The target is a DUF1934 domain-containing protein. The site lies mostly on its β-strands and adjoining loops, where a hydrophobic patch is accompanied by several acidic side chains. The binder is a nanobody (VHH), and residues are numbered sequentially along each chain, not by an antibody scheme.

Target sequence: MKIRMRNTIQFDEQLEVIDQLYDVEVHEKGDYSYLLFYNEEKEKVVIKFHGQELVMSRFSNPKTIMRFLKDSDSLAYIPTPMGMQEFIIQTNRYQVDGQKIELDYQLQNQEGHPFASYQLEITWG

Starting binder: QVQLQESGGGLVQPGGSLRLSCAASGTDNIPLDTGWYRQAPGKERELVASIALGRFIGYAESVEGRFTISRDNVKNTLYLQMNSLKPEDTAMYYCRDELRYSWGQGTQVTVSS

Predicted starting complex, target first:
């Protein structure tokens, strides 16, 4: 079973498309679904979600955590060369339909100024 | 996909300077998350300098104040300016696309009198 993660990233006038394919395990527990895979660095990635919330955790050192809420802002904790950074996530679209997730969001600094926009499509099967 | 090619290595005396270039192809711009790494003989590859999320710059302690990472989006090129070079800076230097996990082929820097 495969997961495909296609992310279209816009930063200033620069556009990048990242398209990645991995082997995935799919689990259901309570109201949540879980997508589990290993990236090219052999780090575990867990996507925990339901219709209103998605949490993506990458088990790096230190760990990256991104939480997305359909109807409100949330936080990302991302390692950078400047240390762990906390960003505001504004989720503009979150839809789960069968084995497809569509997630459009912006990262903002703590002053609320957006600096990057993302269109993430996740499909598995 | 994105391909990376380093250049600008060579033989230089201690205290000298070199500028390494990393040209990106297969993309309109240098990748947003990039880094310079080096590997000396018999040692593990180590991070030297990086740019995360297009804007956060960091350096290894051993090179801070001497090395400068920069980008030229017009030329689609990542640079590493290396000043006050020391014999311990002798290594093969690699650039990396941190989003796609891809490496360049490397360029040799040798600091010797």
């Amino acid at each position: 079973m495969k997961i495909r993660m296609r992310n279209t990233i816009q930063f200033d006038e620069q556009l990048e498309v990242i398209d990645q394919l991995y082997d995935v395990e799919v689990h259901e527990k309570g109201d949540y679904s879980y997508l589990l895979f290993y990236n090219e660095e052999k780090e575990k990635v867990v996507i925990k979600f339901h219709g209103q919330e998605l949490v993506m955790s990458r088990f790096s050192n230190p760990k990256t955590i991104m939480r997305f809420l359909k109807d409100s802002d949330s936080l990302a904790y991302i390692p950078t060369p400047m240390g762990m950074q906390e960003f505001i996530i504004q989720t503009n679209r979150y839809q789960v339909d069968g084995q497809k997730i569509e997630l459009d969001y912006q990262l903002q600094n703590q002053e609320g100024h957006p600096f990057a926009s993302y269109q993430l499509e996740i499909t598995w099967g | 996909q994105v391909q990376l090619q380093e250049s600008g290595g060579g033989l230089v005396q201690p205290g000298g300077s070199l500028r390494l270039s990393c040209a990106a192809s297969g993309t309109d711009n240098i990748p947003l998350d990039t880094g310079w790494y080096r590997q000396a003989p018999g040692k593990e590859r180590e991070l030297v300098a990086s740019i995360a999320l297009g804007r956060f710059i960091g350096y290894a302690e051993s090179v801070e104040g001497r090395f400068t990472i920069s980008r030229d989006n017009v030329k689609n090129t990542l640079y590493l300016q290396m000043n006050s070079l020391k014999p311990e800076d002798t290594a093969m230097y690699y650039c990396r696309d941190e989003l796609r996990y891809s490496w360049g082929q490397g360029t040799q820097v040798t600091v010797s009198s």

Nothing here has been measured: all structures and effects on binding are computed predictions.

In the starting design, which is the first baseline, CDR1 meets target F11, Q14 and E16. CDR2 covers hydrophobic target residues including F11, P81, F87 and F115. CDR3 lies along target V17 to Q20 and forms salt bridges with E16 and E41.

## Candidate 1

R55I+Y101G is far inferior to the baseline by the score, and no reliable pose emerges. In the baseline, binder R55 rests on target F11 and F115, and binder Y101 on target E40 and E41. Isoleucine shortens the first side chain and glycine removes the second, so either could cost packing.

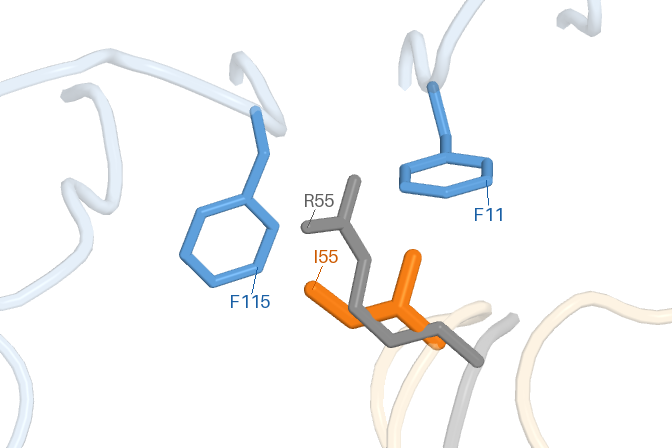
R55I beside target F11 and F115, with the old side chain in gray, the new one in orange and target residues in blue. Dashes in these pictures mark polar contacts in a single prediction; the text follows the consensus of the predictions, so the two can differ.

## Candidate 2

N29L+R55W also scores as far inferior. Binder N29 originally lies against target Q14, and leucine removes its polar amide. Tryptophan might seem suited to target F11 and F115, but its rigid ring may not fit where flexible arginine does. The complex is too uncertain to check this.

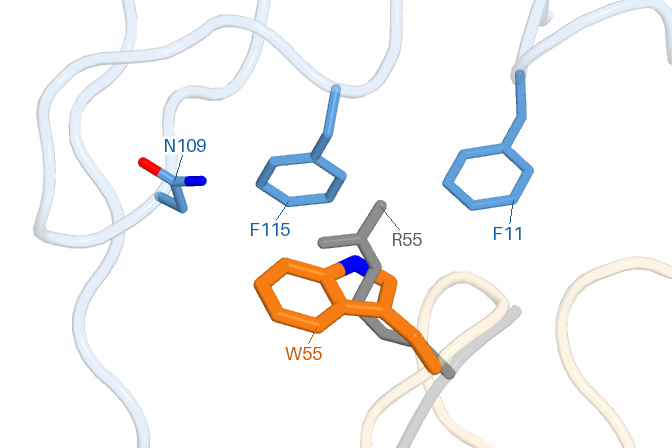
R55W with target F11, N109 and F115.

## Candidate 3

With L32R+I57F+Y101L, the score is far inferior and the binder cannot be placed with confidence. Baseline L32 contacts target F11, Q14 and E16, while I57 only grazes target P81 and M82. A charge beside F11 may be unfavorable, though the lost tyrosine ring or the bulkier residue 57 could also be responsible.

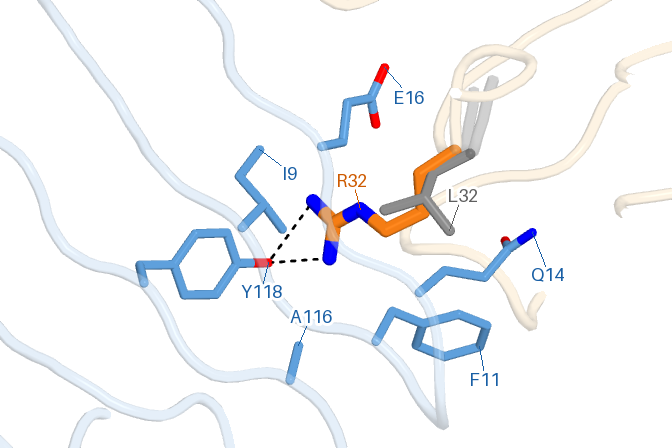
L32R among target I9, F11, Q14, E16, A116 and Y118.

## Candidate 4

S50T+G54N+R100M is far inferior by the score and has no dependable pose. Binder S50 and G54 hardly reach the target. Binder R100, however, forms a salt bridge with target E16, hydrogen-bonds to the V17 backbone and lies on I18. Methionine cannot reproduce that charge pairing, which is a plausible cause, although the change is not tested alone.

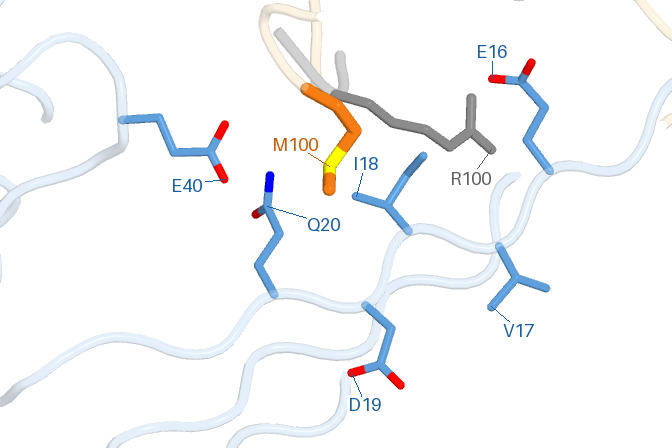
R100M, laid onto the earlier design's pose, with target E16 to Q20 and E40.

## Candidate 5

N29G+I30F+G54A is superior by the score, and all three changes enter the baseline. Binder A54 now packs against target F11, which glycine only brushed. Binder F30 keeps the backbone hydrogen bond to target Q14, while G29 gives up most of its contact with that residue. The added methyl against an aromatic ring is the visible gain, but its share of the improvement is unknown.

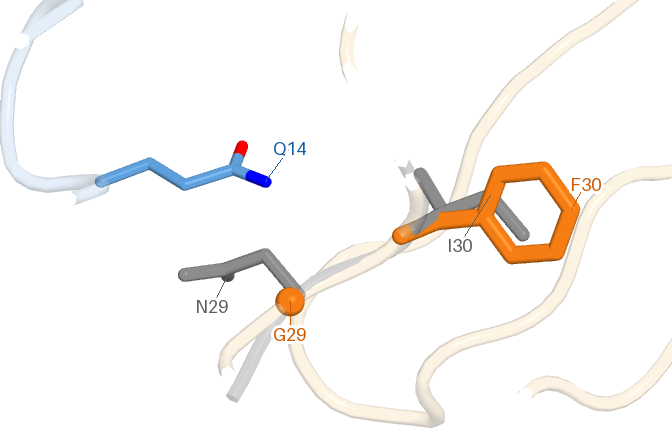
I30F and N29G next to target Q14.

## Candidate 6

By the score, L99I+Y101Q is far inferior to the new baseline. Binder I99 still touches target I18 but loses the backbone hydrogen bond to Q20, perhaps because β-branching shifts the main chain. Binder Q101 stays on target E40 and E41 and adds hydrogen bonds to the E41 backbone and to E43. These new bonds apparently fail to offset the lost backbone bond, the lost ring, or both.

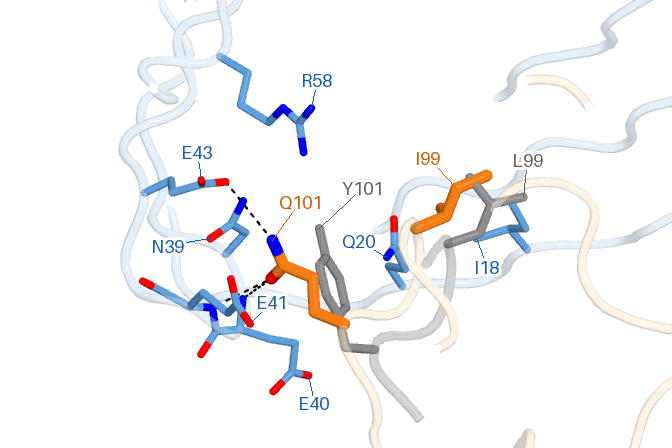
Y101Q and L99I with target I18, Q20, N39, E40, E41, E43 and R58.

## Candidate 7

A52W+L99R earns a superior score and becomes the baseline. Where binder A52 reached only target T80 and P81, tryptophan extends to F87, L107 and F115, a nonpolar surface well suited to an indole ring. Binder R99 keeps the contact with target I18 and the backbone bond to Q20, and adds I9. Either change may contribute.

Neighboring contacts shift as well. Binder L53 and F56 gain target F11 as L32 leaves it, L53 loses target F87, and F30 loses its bond to target Q14.

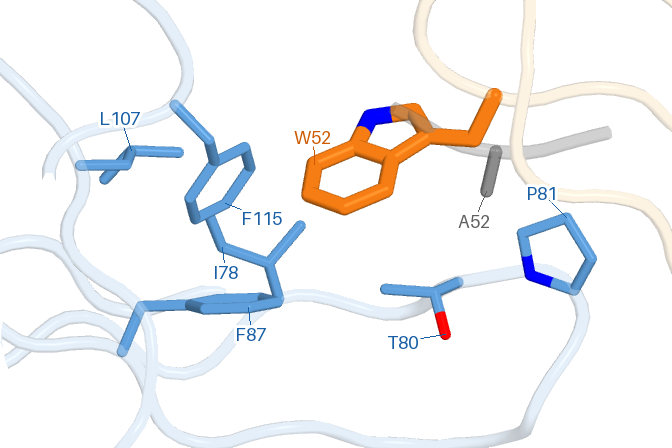
A52W with target I78, T80, P81, F87, L107 and F115.

## Candidate 8

The score of I51L+L53I+R96V is far inferior. Binder V96 loses the salt bridge to target E41 and makes no lasting contact in its place. Binder I53 retains target F11 and F115 and adds A116, while residue 51 remains peripheral. Some small contacts appear elsewhere, but binder W52 leaves target L107 and Y101 loses a hydrogen bond to target N39. The missing charge pair is a likely contributor.

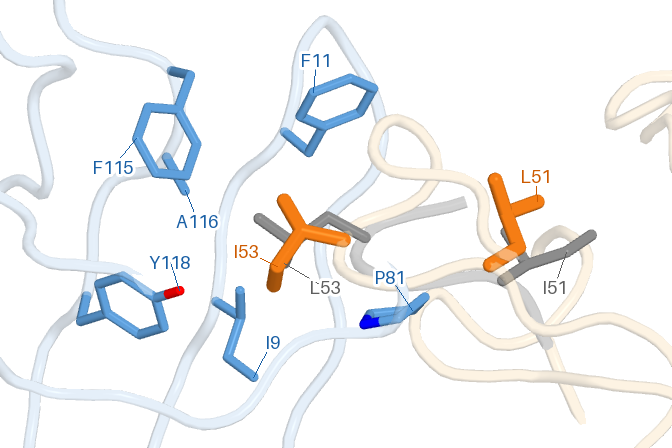
L53I and I51L with target I9, F11, P81, F115, A116 and Y118.

## Candidate 9

R55H+R96H+Y101N proves far inferior by the score, leaving the pose unresolved. In the baseline, binder R55 lies on target F11, R96 pairs with target E41, and Y101 covers target N39 to E41. Histidine is shorter than arginine and mostly neutral, and asparagine is much smaller than tyrosine, so both charge and reach probably suffer.

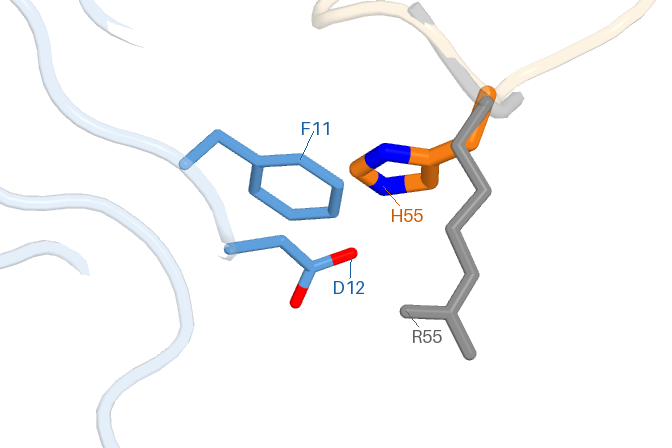
R55H, overlaid on the earlier design's pose, near target F11 and D12.

## Candidate 10

F30I+W52A+Y101G, which restores two starting residues, is far inferior by the score. Binder I30 regains its backbone bond to target Q14. However, binder A52 no longer reaches target F87, L107 or F115, and G101 gives up target N39, E40 and E41. Removing rings from two separate parts of the interface seems to outweigh the recovered bond.

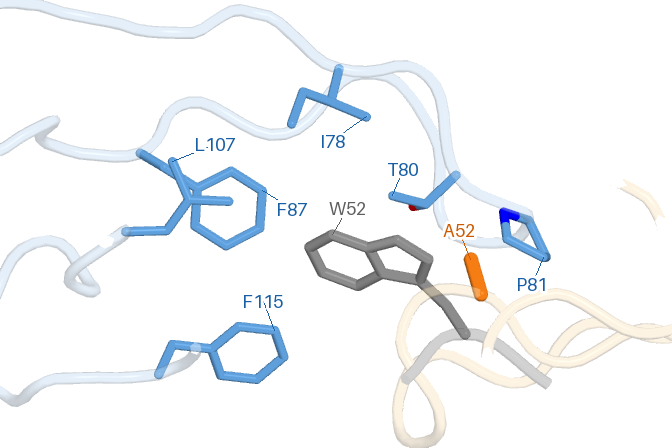
W52A with target I78, T80, P81, F87, L107 and F115.

## Candidate 11

For P31S+L53E the score is far inferior, and no trustworthy complex is predicted. Baseline L53 sits against target F11 and F115, where a carboxylate would probably shed water without finding a countercharge. Binder P31 scarcely meets target E16, but replacing proline could loosen CDR1.

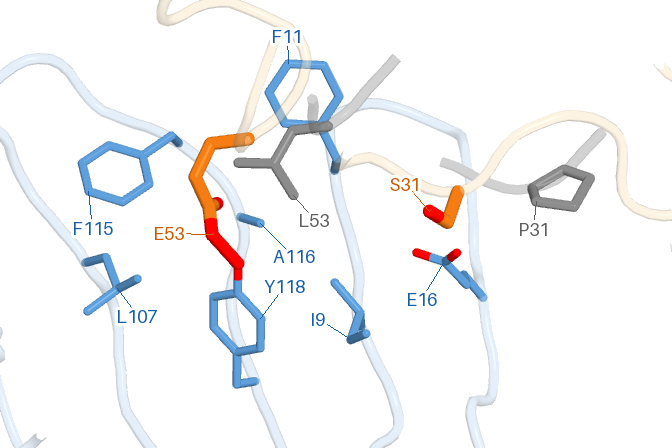
L53E and P31S with target I9, F11, E16, L107, F115, A116 and Y118.

## Candidate 12

L32M alone is superior by the score and is carried into the baseline. Binder M32 keeps the packing against target Q14 and E16 and the backbone hydrogen bond to E16. It loses target I9, and binder R100 stops packing against target E16 while retaining their salt bridge. The improvement belongs to this change, but the contacts do not explain it.

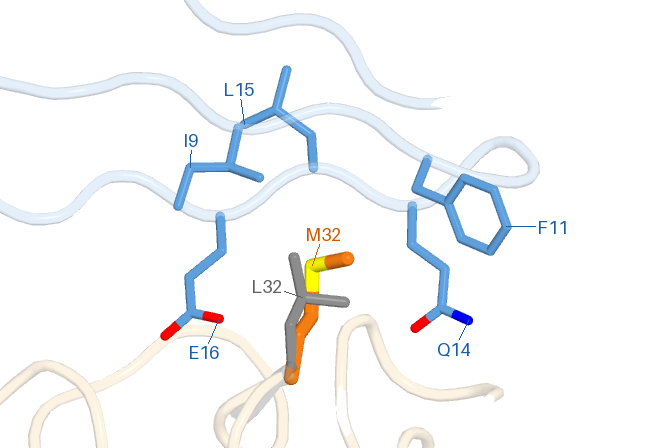
L32M beside target I9, F11, Q14, L15 and E16.

## Candidate 13

L53Y+R55K+G58T is inferior to the baseline by the score. Binder Y53 holds target F11 and F115, adds A116 and hydrogen-bonds to Y118. Binder K55 stays on target F11 but lacks the salt bridge that R55 now makes with D12, and T58 only skims target P81 and M82. Among other shifts, binder W52 loses target L107 and M32 trades packing on target E16 for I9. The losses may outweigh what tyrosine adds.

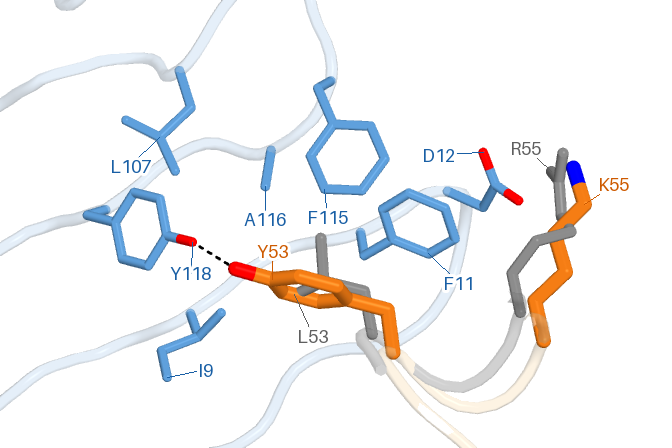
L53Y and R55K with target I9, F11, D12, L107, F115, A116 and Y118.

## Candidate 14

I51W+F56G gives a far inferior score. Binder W51 finds no stable contact, and G56 loses the packing against target F11. Binder W52, although unchanged, also loses target F87, L107 and F115. This suggests that its seating depends on the surrounding CDR2 residues, which either change could disturb.

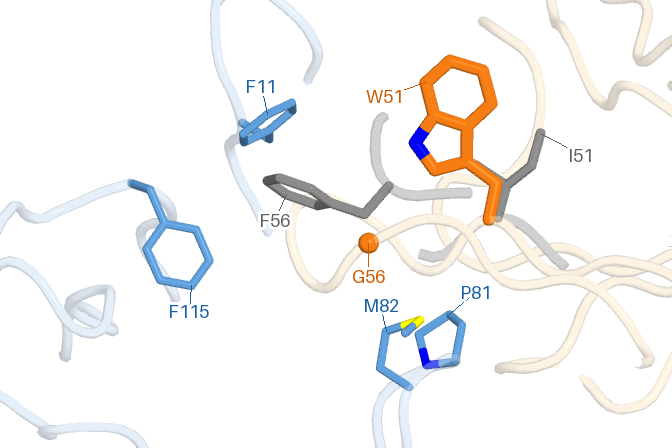
F56G and I51W with target F11, P81, M82 and F115.

## Candidate 15

I51Q is about level with the baseline by the score and is not adopted. Both side chains make only glancing contact with target P81, and a hydrogen bond to target Q14 passes from binder R71 to N73. Position 51 appears to add little directly to the interface.

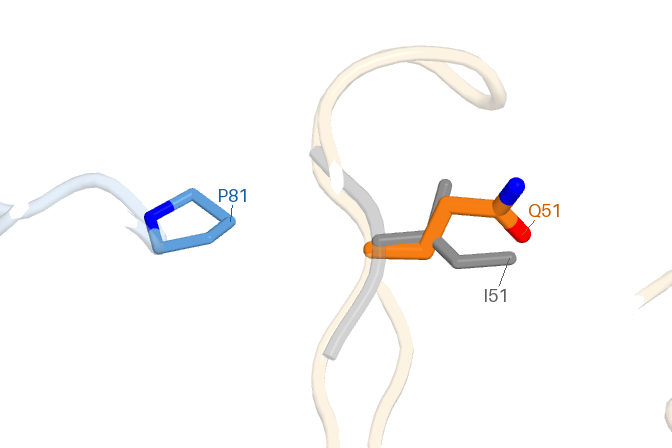
I51Q near target P81.

## Candidate 16

P31K+R99E+Y101Q is far inferior by the score, with no convincing pose. Baseline R99 lies on target I9 and I18, and glutamate would bring negative charge toward a site that already carries E16, E40 and E41. Repulsion is a reasonable inference, but the binder also loses its CDR1 proline and the Y101 ring.

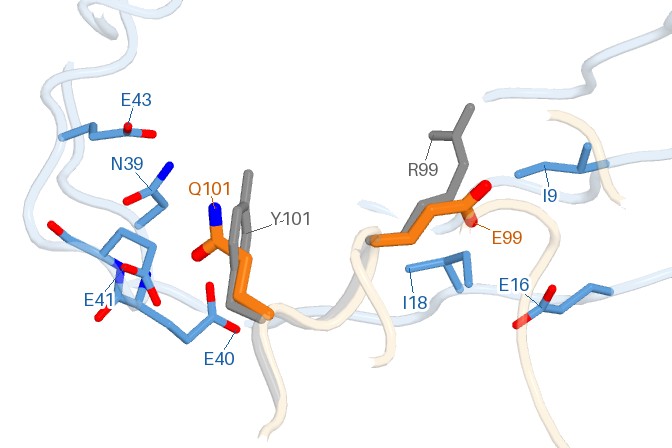
Y101Q and R99E, placed on the earlier design's pose, with target I9, E16, I18, N39, E40, E41 and E43.

## The final design and the target's preferences

The best design is candidate 12, which carries N29G+I30F+L32M+A52W+G54A+L99R and is far superior to the start by the score. Its interface is predicted with confidence.

Final binder: QVQLQESGGGLVQPGGSLRLSCAASGTDGFPMDTGWYRQAPGKERELVASIWLARFIGYAESVEGRFTISRDNVKNTLYLQMNSLKPEDTAMYYCRDERRYSWGQGTQVTVSS

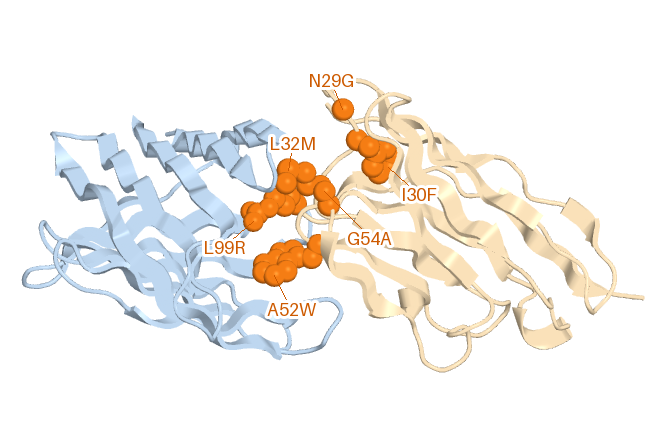
The whole final complex, with the target in pale blue, the binder in pale orange and side chains that differ from the start as orange spheres.

The predictions favor large nonpolar side chains in CDR2. Binder W52 spans target I78, T80, P81, F87, L107 and F115, while binder L53 and F56 meet target F11. Binder R55 suits the border of this patch, touching target F11 and pairing with D12. In CDR1, methionine is preferred to leucine at position 32, the only improvement traced to a single change.

Along the strands, the favored design keeps backbone hydrogen bonds from binder M32 to target E16 and from binder R99 to target Q20, and framework R71 bonds to target Q14. The acidic residues are met by arginines, with binder R96 on target E41 and binder R100 on target E16, although binder D97 leaves a like charge near E16. Binder Y101 supplies a ring over target N39 to E41 and a hydrogen bond to N39.

Every candidate that replaces binder L53, R55, F56, R96, R100 or Y101 is inferior, though always with other changes present. With that caveat, the predictions argue against shrinking the contacting aromatic residues, putting charge into the hydrophobic patch, removing or reversing the positive charges of CDR3, and trading established contacts for extra side-chain hydrogen bonds.